Reading a minibinder interface on a phage ABA sandwich domain

The surface covered by the binder combined a helical patch, where nonpolar side chains lay among charged ones, with a neighbouring strand and loop that offered exposed backbone. It belonged to a phage ABA sandwich domain-containing protein from Pelotomaculum, possibly one domain of the full protein. All structures and outcomes here were computed, and none came from an assay.

Target sequence: MDITKIFALSNKELNILIALKVYKWIPVQGNWWMNPSEQFNCSPEKADAWMHETTDIGVSYKGKKYTGWPDINFNPSTNIDDAYKLEEHIKNLGLQNSYIKALCNIVIDETWGLIHATPKQRCQAALFAVMS

Starting binder, 69 residues: MKKKEKSEKEYEEALDKLFDLAHKLIKSNDEDDFEEAKEFYEKETEEFGELAEEFDDLFFIVELLFDFP

Co-folded model of the target and the binder:
Amino acid sequence: MDITKIFALSNKELNILIALKVYKWIPVQGNWWMNPSEQFNCSPEKADAWMHETTDIGVSYKGKKYTGWPDINFNPSTNIDDAYKLEEHIKNLGLQNSYIKALCNIVIDETWGLIHATPKQRCQAALFAVMS
Amino acid sequence: MKKKEKSEKEYEEALDKLFDLAHKLIKSNDEDDFEEAKEFYEKETEEFGELAEEFDDLFFIVELLFDFP
């Protein structure tokens, strides 16, 4: 994996690749994702309830339209809470050492930089750890 | 109005098909599956001009996946 390609990715591209490559999710619309390994828990019937807690309509899946762009509900490249969930997923994959090594190469200050790594830097490290 | 109602059903069916093609490509990572999805997207986008935005969003994902196998 060429890390230079990873650095060139936009926030939108990072969000998409994190969903596809790290979480192994499938798209249900542009920025909405479903975990196929837990499809029974993320079926359109259950997803409808979660996606419609507000008046917003977000994704199209199996003929039901859930309009929505930009990536409001899944945004690990910008949203720190989503980035923390991503780190927990990396730990569950057993890739924490590869992730930390990648993040060390991305941040300038090895100690302070790691503690204060941005959501985007965390996505870049996670993607590199998974795809290497 | 009737044209819009007919277009909405056909749009939903076409969008579901594009999702199926995208999901197939996600599993296979095969150039033939990418070309099938691309041809379908281009055909349907011409037919559903005003409603094409959701096709564009989904096809962007397809293109990105193919670039990062």

The binder's first helix lay along target residues Ile26 to Gln29. Its third helix and the loop after it reached the helical patch around target Ile16, Leu17 and Leu20. Each trial edited the reference, meaning the best design so far, which was initially the starting binder.

Trial 1. The His23Arg variant was predicted to bind neither more nor less strongly than the reference. Binder His23, in the first helix, rested against target Ile26 and Pro27 and hydrogen-bonded to the Pro27 backbone. Although the pose shifted and the packing on Pro27 was lost, arginine kept the Ile26 contact and the hydrogen bond, which may have been enough. The reference stayed.

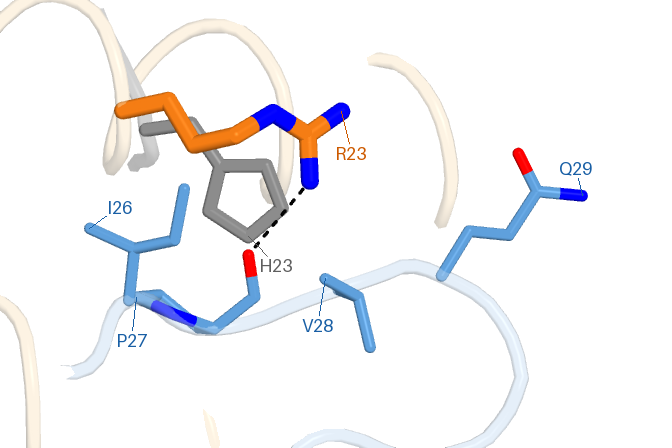
His23Arg beside target Ile26, Pro27, Val28 and Gln29, with the old side chain gray, the new one orange and target residues blue. In every panel, a dashed line is a polar contact in that particular model; a bond that most other predictions lack is treated as absent in the text.

Trial 2. For Phe68Leu, expected binding was far weaker. Binder Phe68, in the loop after the third helix, lay against target Lys5, Leu9, Leu17 and Met131, while its backbone hydrogen-bonded to target Lys21. The variant could not be docked reliably. Leucine is also hydrophobic, so the broad aromatic ring was probably what this site needed.

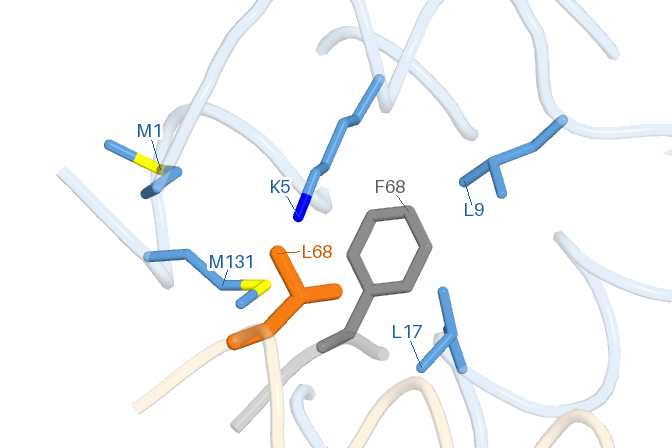
Phe68Leu with target Met1, Lys5, Leu9, Leu17 and Met131.

Trial 3. Introducing Leu64Phe greatly weakened predicted binding. Binder Leu64, in the third helix, fitted against target Glu13, Ile16 and Leu17. With phenylalanine, no dependable arrangement emerged. A larger, rigid ring may not have fitted against the target helix.

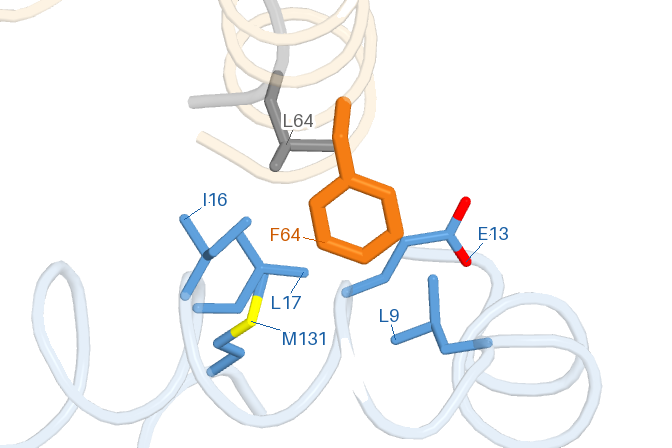
Leu64Phe with target Leu9, Glu13, Ile16, Leu17 and Met131.

Trial 4. Leu64Lys was a computed regression from the reference. Lysine might in principle have paired with target Glu13, but the binder's placement became uncertain. Putting a charge against target Ile16 and Leu17 was probably costly. Together with trial 3, this suggested a need for a nonpolar side chain of moderate size.

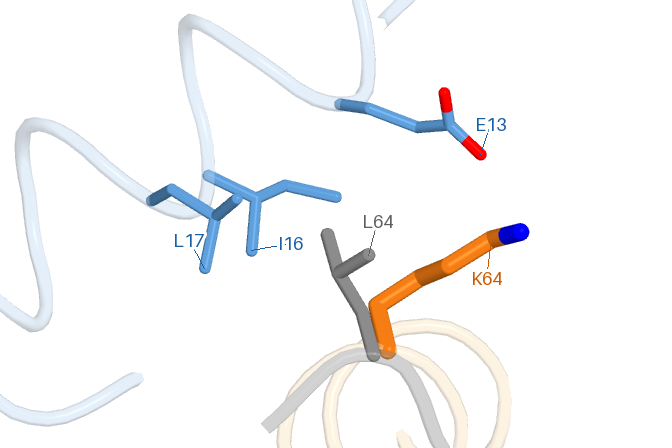
Leu64Lys, laid onto the earlier design's pose, with target Glu13, Ile16 and Leu17.

Trial 5. The Asp57Ile variant was modelled as about equal to the reference, and was not kept. Neither side chain at this third-helix position touched the target consistently, so the added hydrophobic surface apparently found no partner. Binder Phe60 lost its contact with target Lys12, at no evident cost.

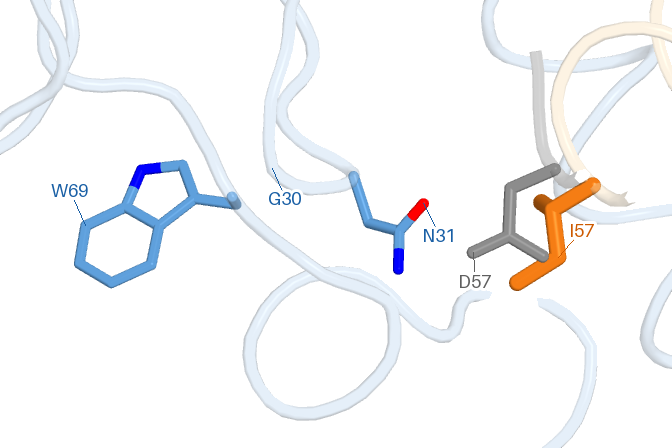
Asp57Ile with target Gly30, Asn31 and Trp69.

Trial 6. With Ile26Val, binding was expected to be much weaker. Binder Ile26, in the first helix, leaned on target Pro27, whereas the valine variant had no trustworthy bound model. Valine is just one carbon smaller, which suggested that reach mattered here.

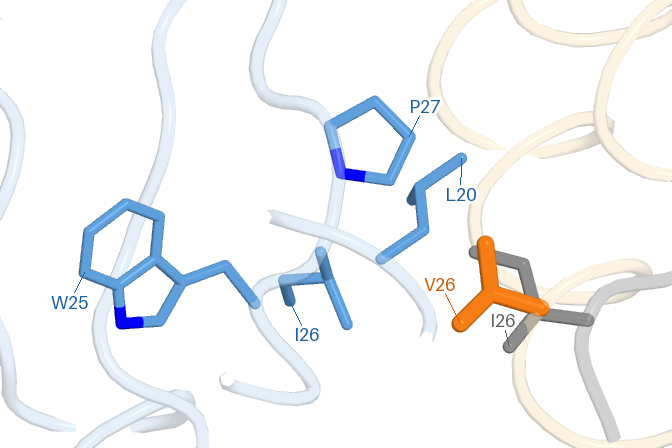
Binder Ile26Val with target Leu20, Trp25, Ile26 and Pro27.

Trial 7. Introducing Phe19Tyr greatly improved predicted binding. Binder Phe19, in the first helix, lay across target Pro27, Val28 and Gln29. Tyrosine preserved that packing and added a hydrogen bond to the Val28 backbone, presumably through its hydroxyl. Binder Ile26 also gained contact with the target's own Ile26. The likely lesson was that a polar group pays when it meets a partner without disturbing the packing. This variant became the reference.

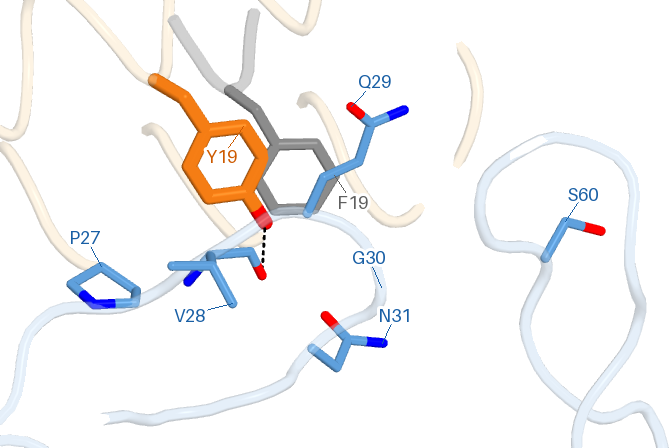
Phe19Tyr with target Pro27, Val28, Gln29, Gly30, Asn31 and Ser60.

Trial 8. Glu54Arg marked a step down in predicted binding. Binder Glu54, in the third helix, had hydrogen-bonded to target Gln29 at the start, and now lay against it while bonding to the backbone of target Gly30. Arginine only grazed Gln29, and binder Leu15 lost its contact with that residue. A carboxylate can accept a hydrogen bond from a backbone NH and arginine's side chain cannot, which may explain the loss.

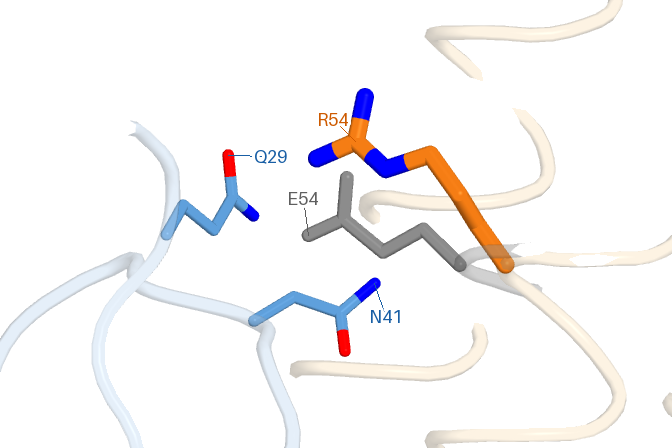
Glu54Arg with target Gln29 and Asn41, the old binder laid onto the new pose.

Trial 9. The Leu65Met variant matched the reference in predicted strength. Both side chains at this third-helix position rested on target Leu20, so a flexible nonpolar chain apparently served as well as a branched one. Leucine was retained.

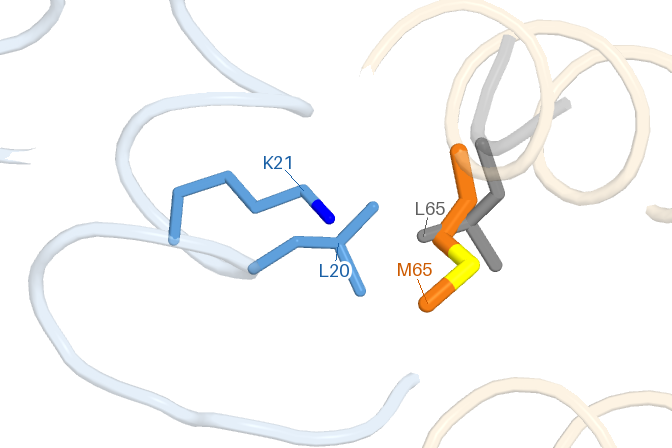
Leu65Met with target Leu20 and Lys21.

Trial 10. For Leu58Gln, expected binding fell far below that of the reference. Binder Leu58, in the third helix, only brushed target Pro27, yet the variant had no convincing placement. So light a contact hardly explained the loss. The leucine may have supported the binder's own helix packing, which a polar amide could disturb.

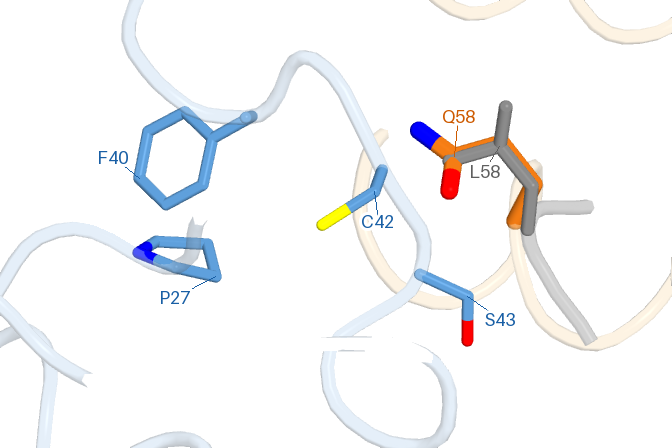
Leu58Gln with target Pro27, Phe40, Cys42 and Ser43.

Trial 11. Introducing Phe68Met sharply weakened predicted binding. The ring's contacts with target Lys5, Leu9, Leu17 and Met131 gave way to an unresolved binding mode. Like leucine, methionine offered hydrophobicity without a flat, rigid face, strengthening the case for an aromatic residue.

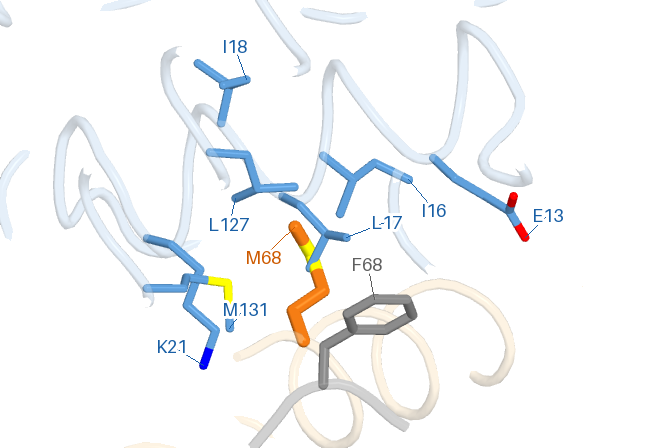
Phe68Met, laid onto the earlier design's pose, with target residues including Leu17, Lys21 and Met131.

Trial 12. Leu58Asn was a large computed regression. In place of leucine's light touch on target Pro27, there was again no reliable complex. Amides of both lengths had fared badly, pointing to polarity as the likelier problem.

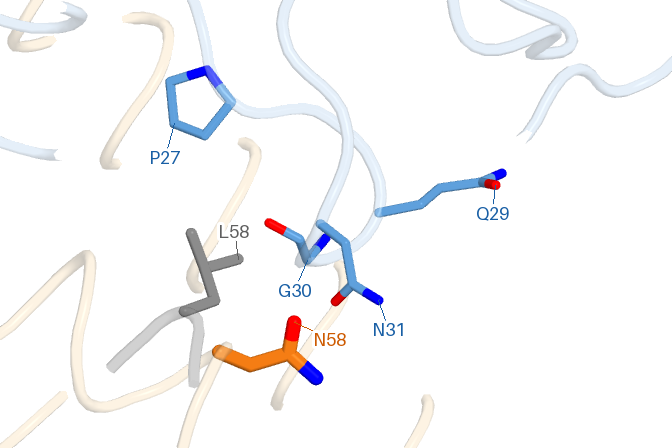
Leu58Asn with target Pro27, Gln29, Gly30 and Asn31.

Trial 13. The Asp67Ala variant was predicted to be the stronger binder. This residue, at the end of the third helix, hydrogen-bonded to target Lys5 through its backbone, and alanine kept that bond. Elsewhere, binder His23 gained contact with target Tyr61, and binder Leu58 settled onto target Pro27. Alanine favors helices more than aspartate does, so it may have steadied the helix and helped the binder seat. The variant, carrying Tyr19 and Ala67, became the reference.

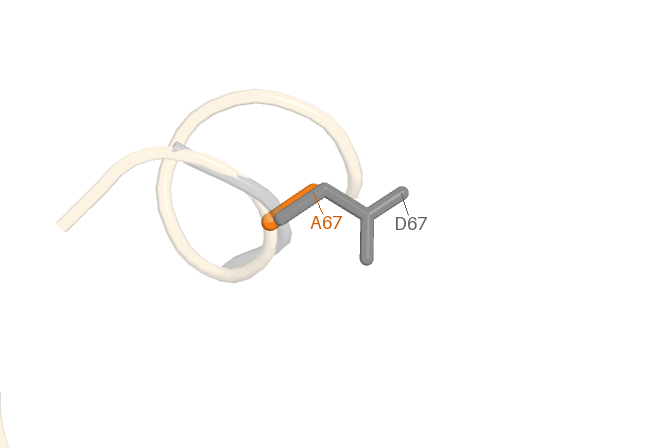
Asp67Ala, with no target residue close enough to be drawn.

Trial 14. With Lys4Thr, we would have expected weaker binding than with the reference. Neither residue, in a loop near the binder's N-terminus, made lasting contact with the target. Binder His23 no longer lay against target Tyr61, but the contacts did not explain how the edit caused that.

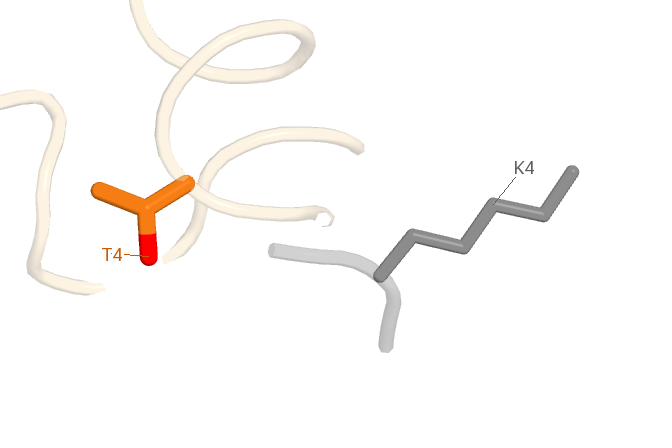
Lys4Thr, the old binder laid onto the new pose, with no target residue close enough to be drawn.

Trial 15. Introducing Ile26Val into the current reference greatly reduced predicted binding. Binder Ile26 had covered target Ile26 and Pro27, while valine merely skimmed target Leu20. The contacts of binder His23 with target Tyr61 and binder Leu58 with target Pro27 also disappeared. As in trial 6, the shorter side chain seemed unable to reach the strand.

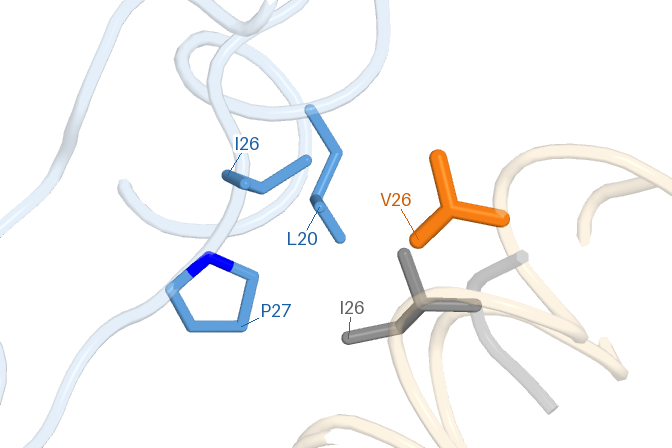
Binder Ile26Val with target Leu20, Ile26 and Pro27.

Trial 16. Glu54Lys was a computed setback. The hydrogen bond to the target Gly30 backbone vanished, and lysine made only glancing contact with target Asp56. Binder Phe68 picked up target Met131, but binder His23 and Leu58 lost their packing on target Tyr61 and Pro27, respectively. Like arginine, lysine could not act as an acceptor, which probably mattered more than a nearby opposite charge.

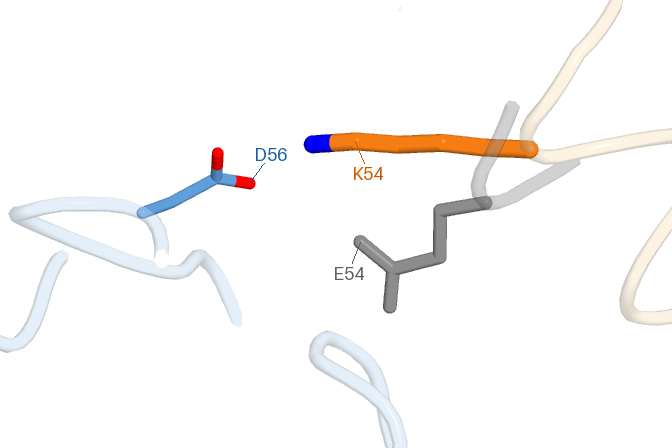
Glu54Lys with target Asp56, the old binder laid onto the new pose.

Trial 17. The His23Arg variant of the current reference was modelled as the weaker binder. Binder His23 now both touched and hydrogen-bonded to target Tyr61. Arginine kept the contact with target Ile26 and the bond to the Pro27 backbone, but lost Tyr61, and binder Ile61 came away from target Pro27. An edit that was neutral in trial 1 probably hurt here because histidine had more to lose.

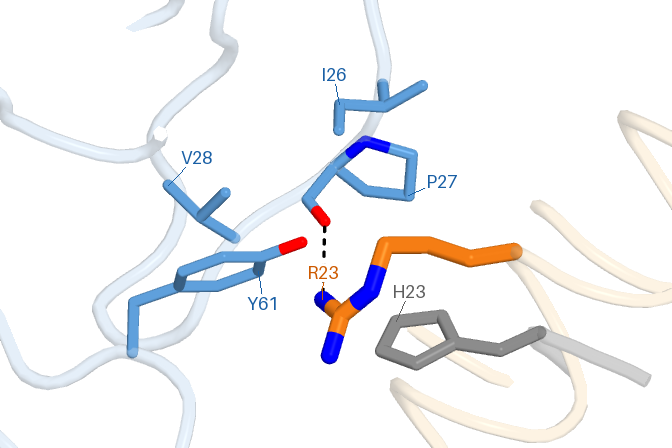
His23Arg with target Ile26, Pro27, Val28 and Tyr61.

Trial 18. For His23Asn, expected binding was far weaker than that of the reference. Asparagine still touched target Ile26 but lost both Tyr61 and the hydrogen bond to the Pro27 backbone. Binder Ile61 again left target Pro27. Arginine had preserved the backbone bond and suffered less, suggesting that this bond mattered and that asparagine was too short to make it.

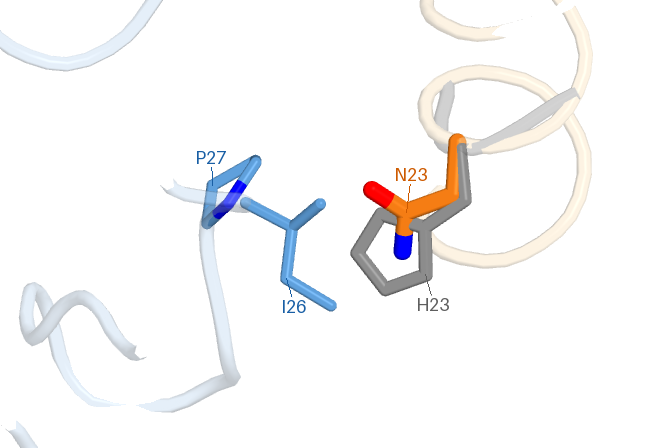
His23Asn with target Ile26 and Pro27, the old binder laid onto the new pose.

The best design overall came from trial 13 and carried Phe19Tyr and Asp67Ala. It was predicted to bind far better than the starting binder, with a confidently modelled interface.

Final binder: MKKKEKSEKEYEEALDKLYDLAHKLIKSNDEDDFEEAKEFYEKETEEFGELAEEFDDLFFIVELLFAFP

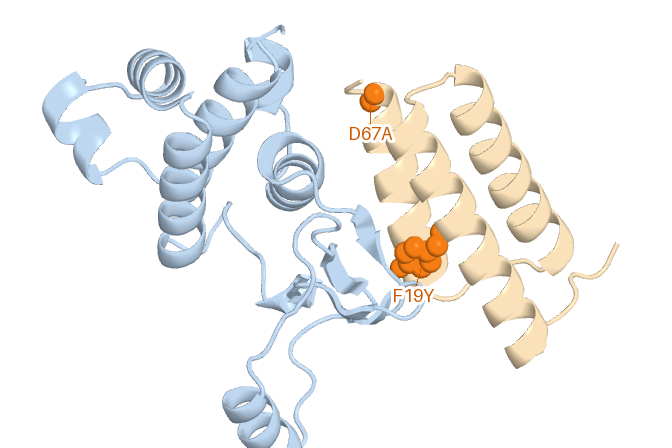
The whole final complex, with the target pale blue, the binder pale orange and the side chains that differ from the start as orange spheres.

Along the target's strand and loop, the predictions favored close packing combined with hydrogen bonds to the backbone. That meant binder Tyr19 bonding to target Val28, binder His23 to target Pro27 and Tyr61, and binder Glu54 to target Gly30. Binder Ile26 and Leu58 supplied nonpolar cover around target Pro27.

On the helical patch, the predictions favored a moderately sized aliphatic side chain at binder position 64, leucine or methionine at 65, alanine over aspartate at 67, and phenylalanine at 68 against target Met1, Lys5, Leu9 and Leu17. Binder Phe60 and Ile61 also covered target Ile16, though neither was varied. The changes to avoid in the binder were shortening position 26, replacing His23 with asparagine or arginine, a positive charge at 54, an amide at 58, a ring or charge at 64, threonine at 4, and removing the aromatic ring at 68.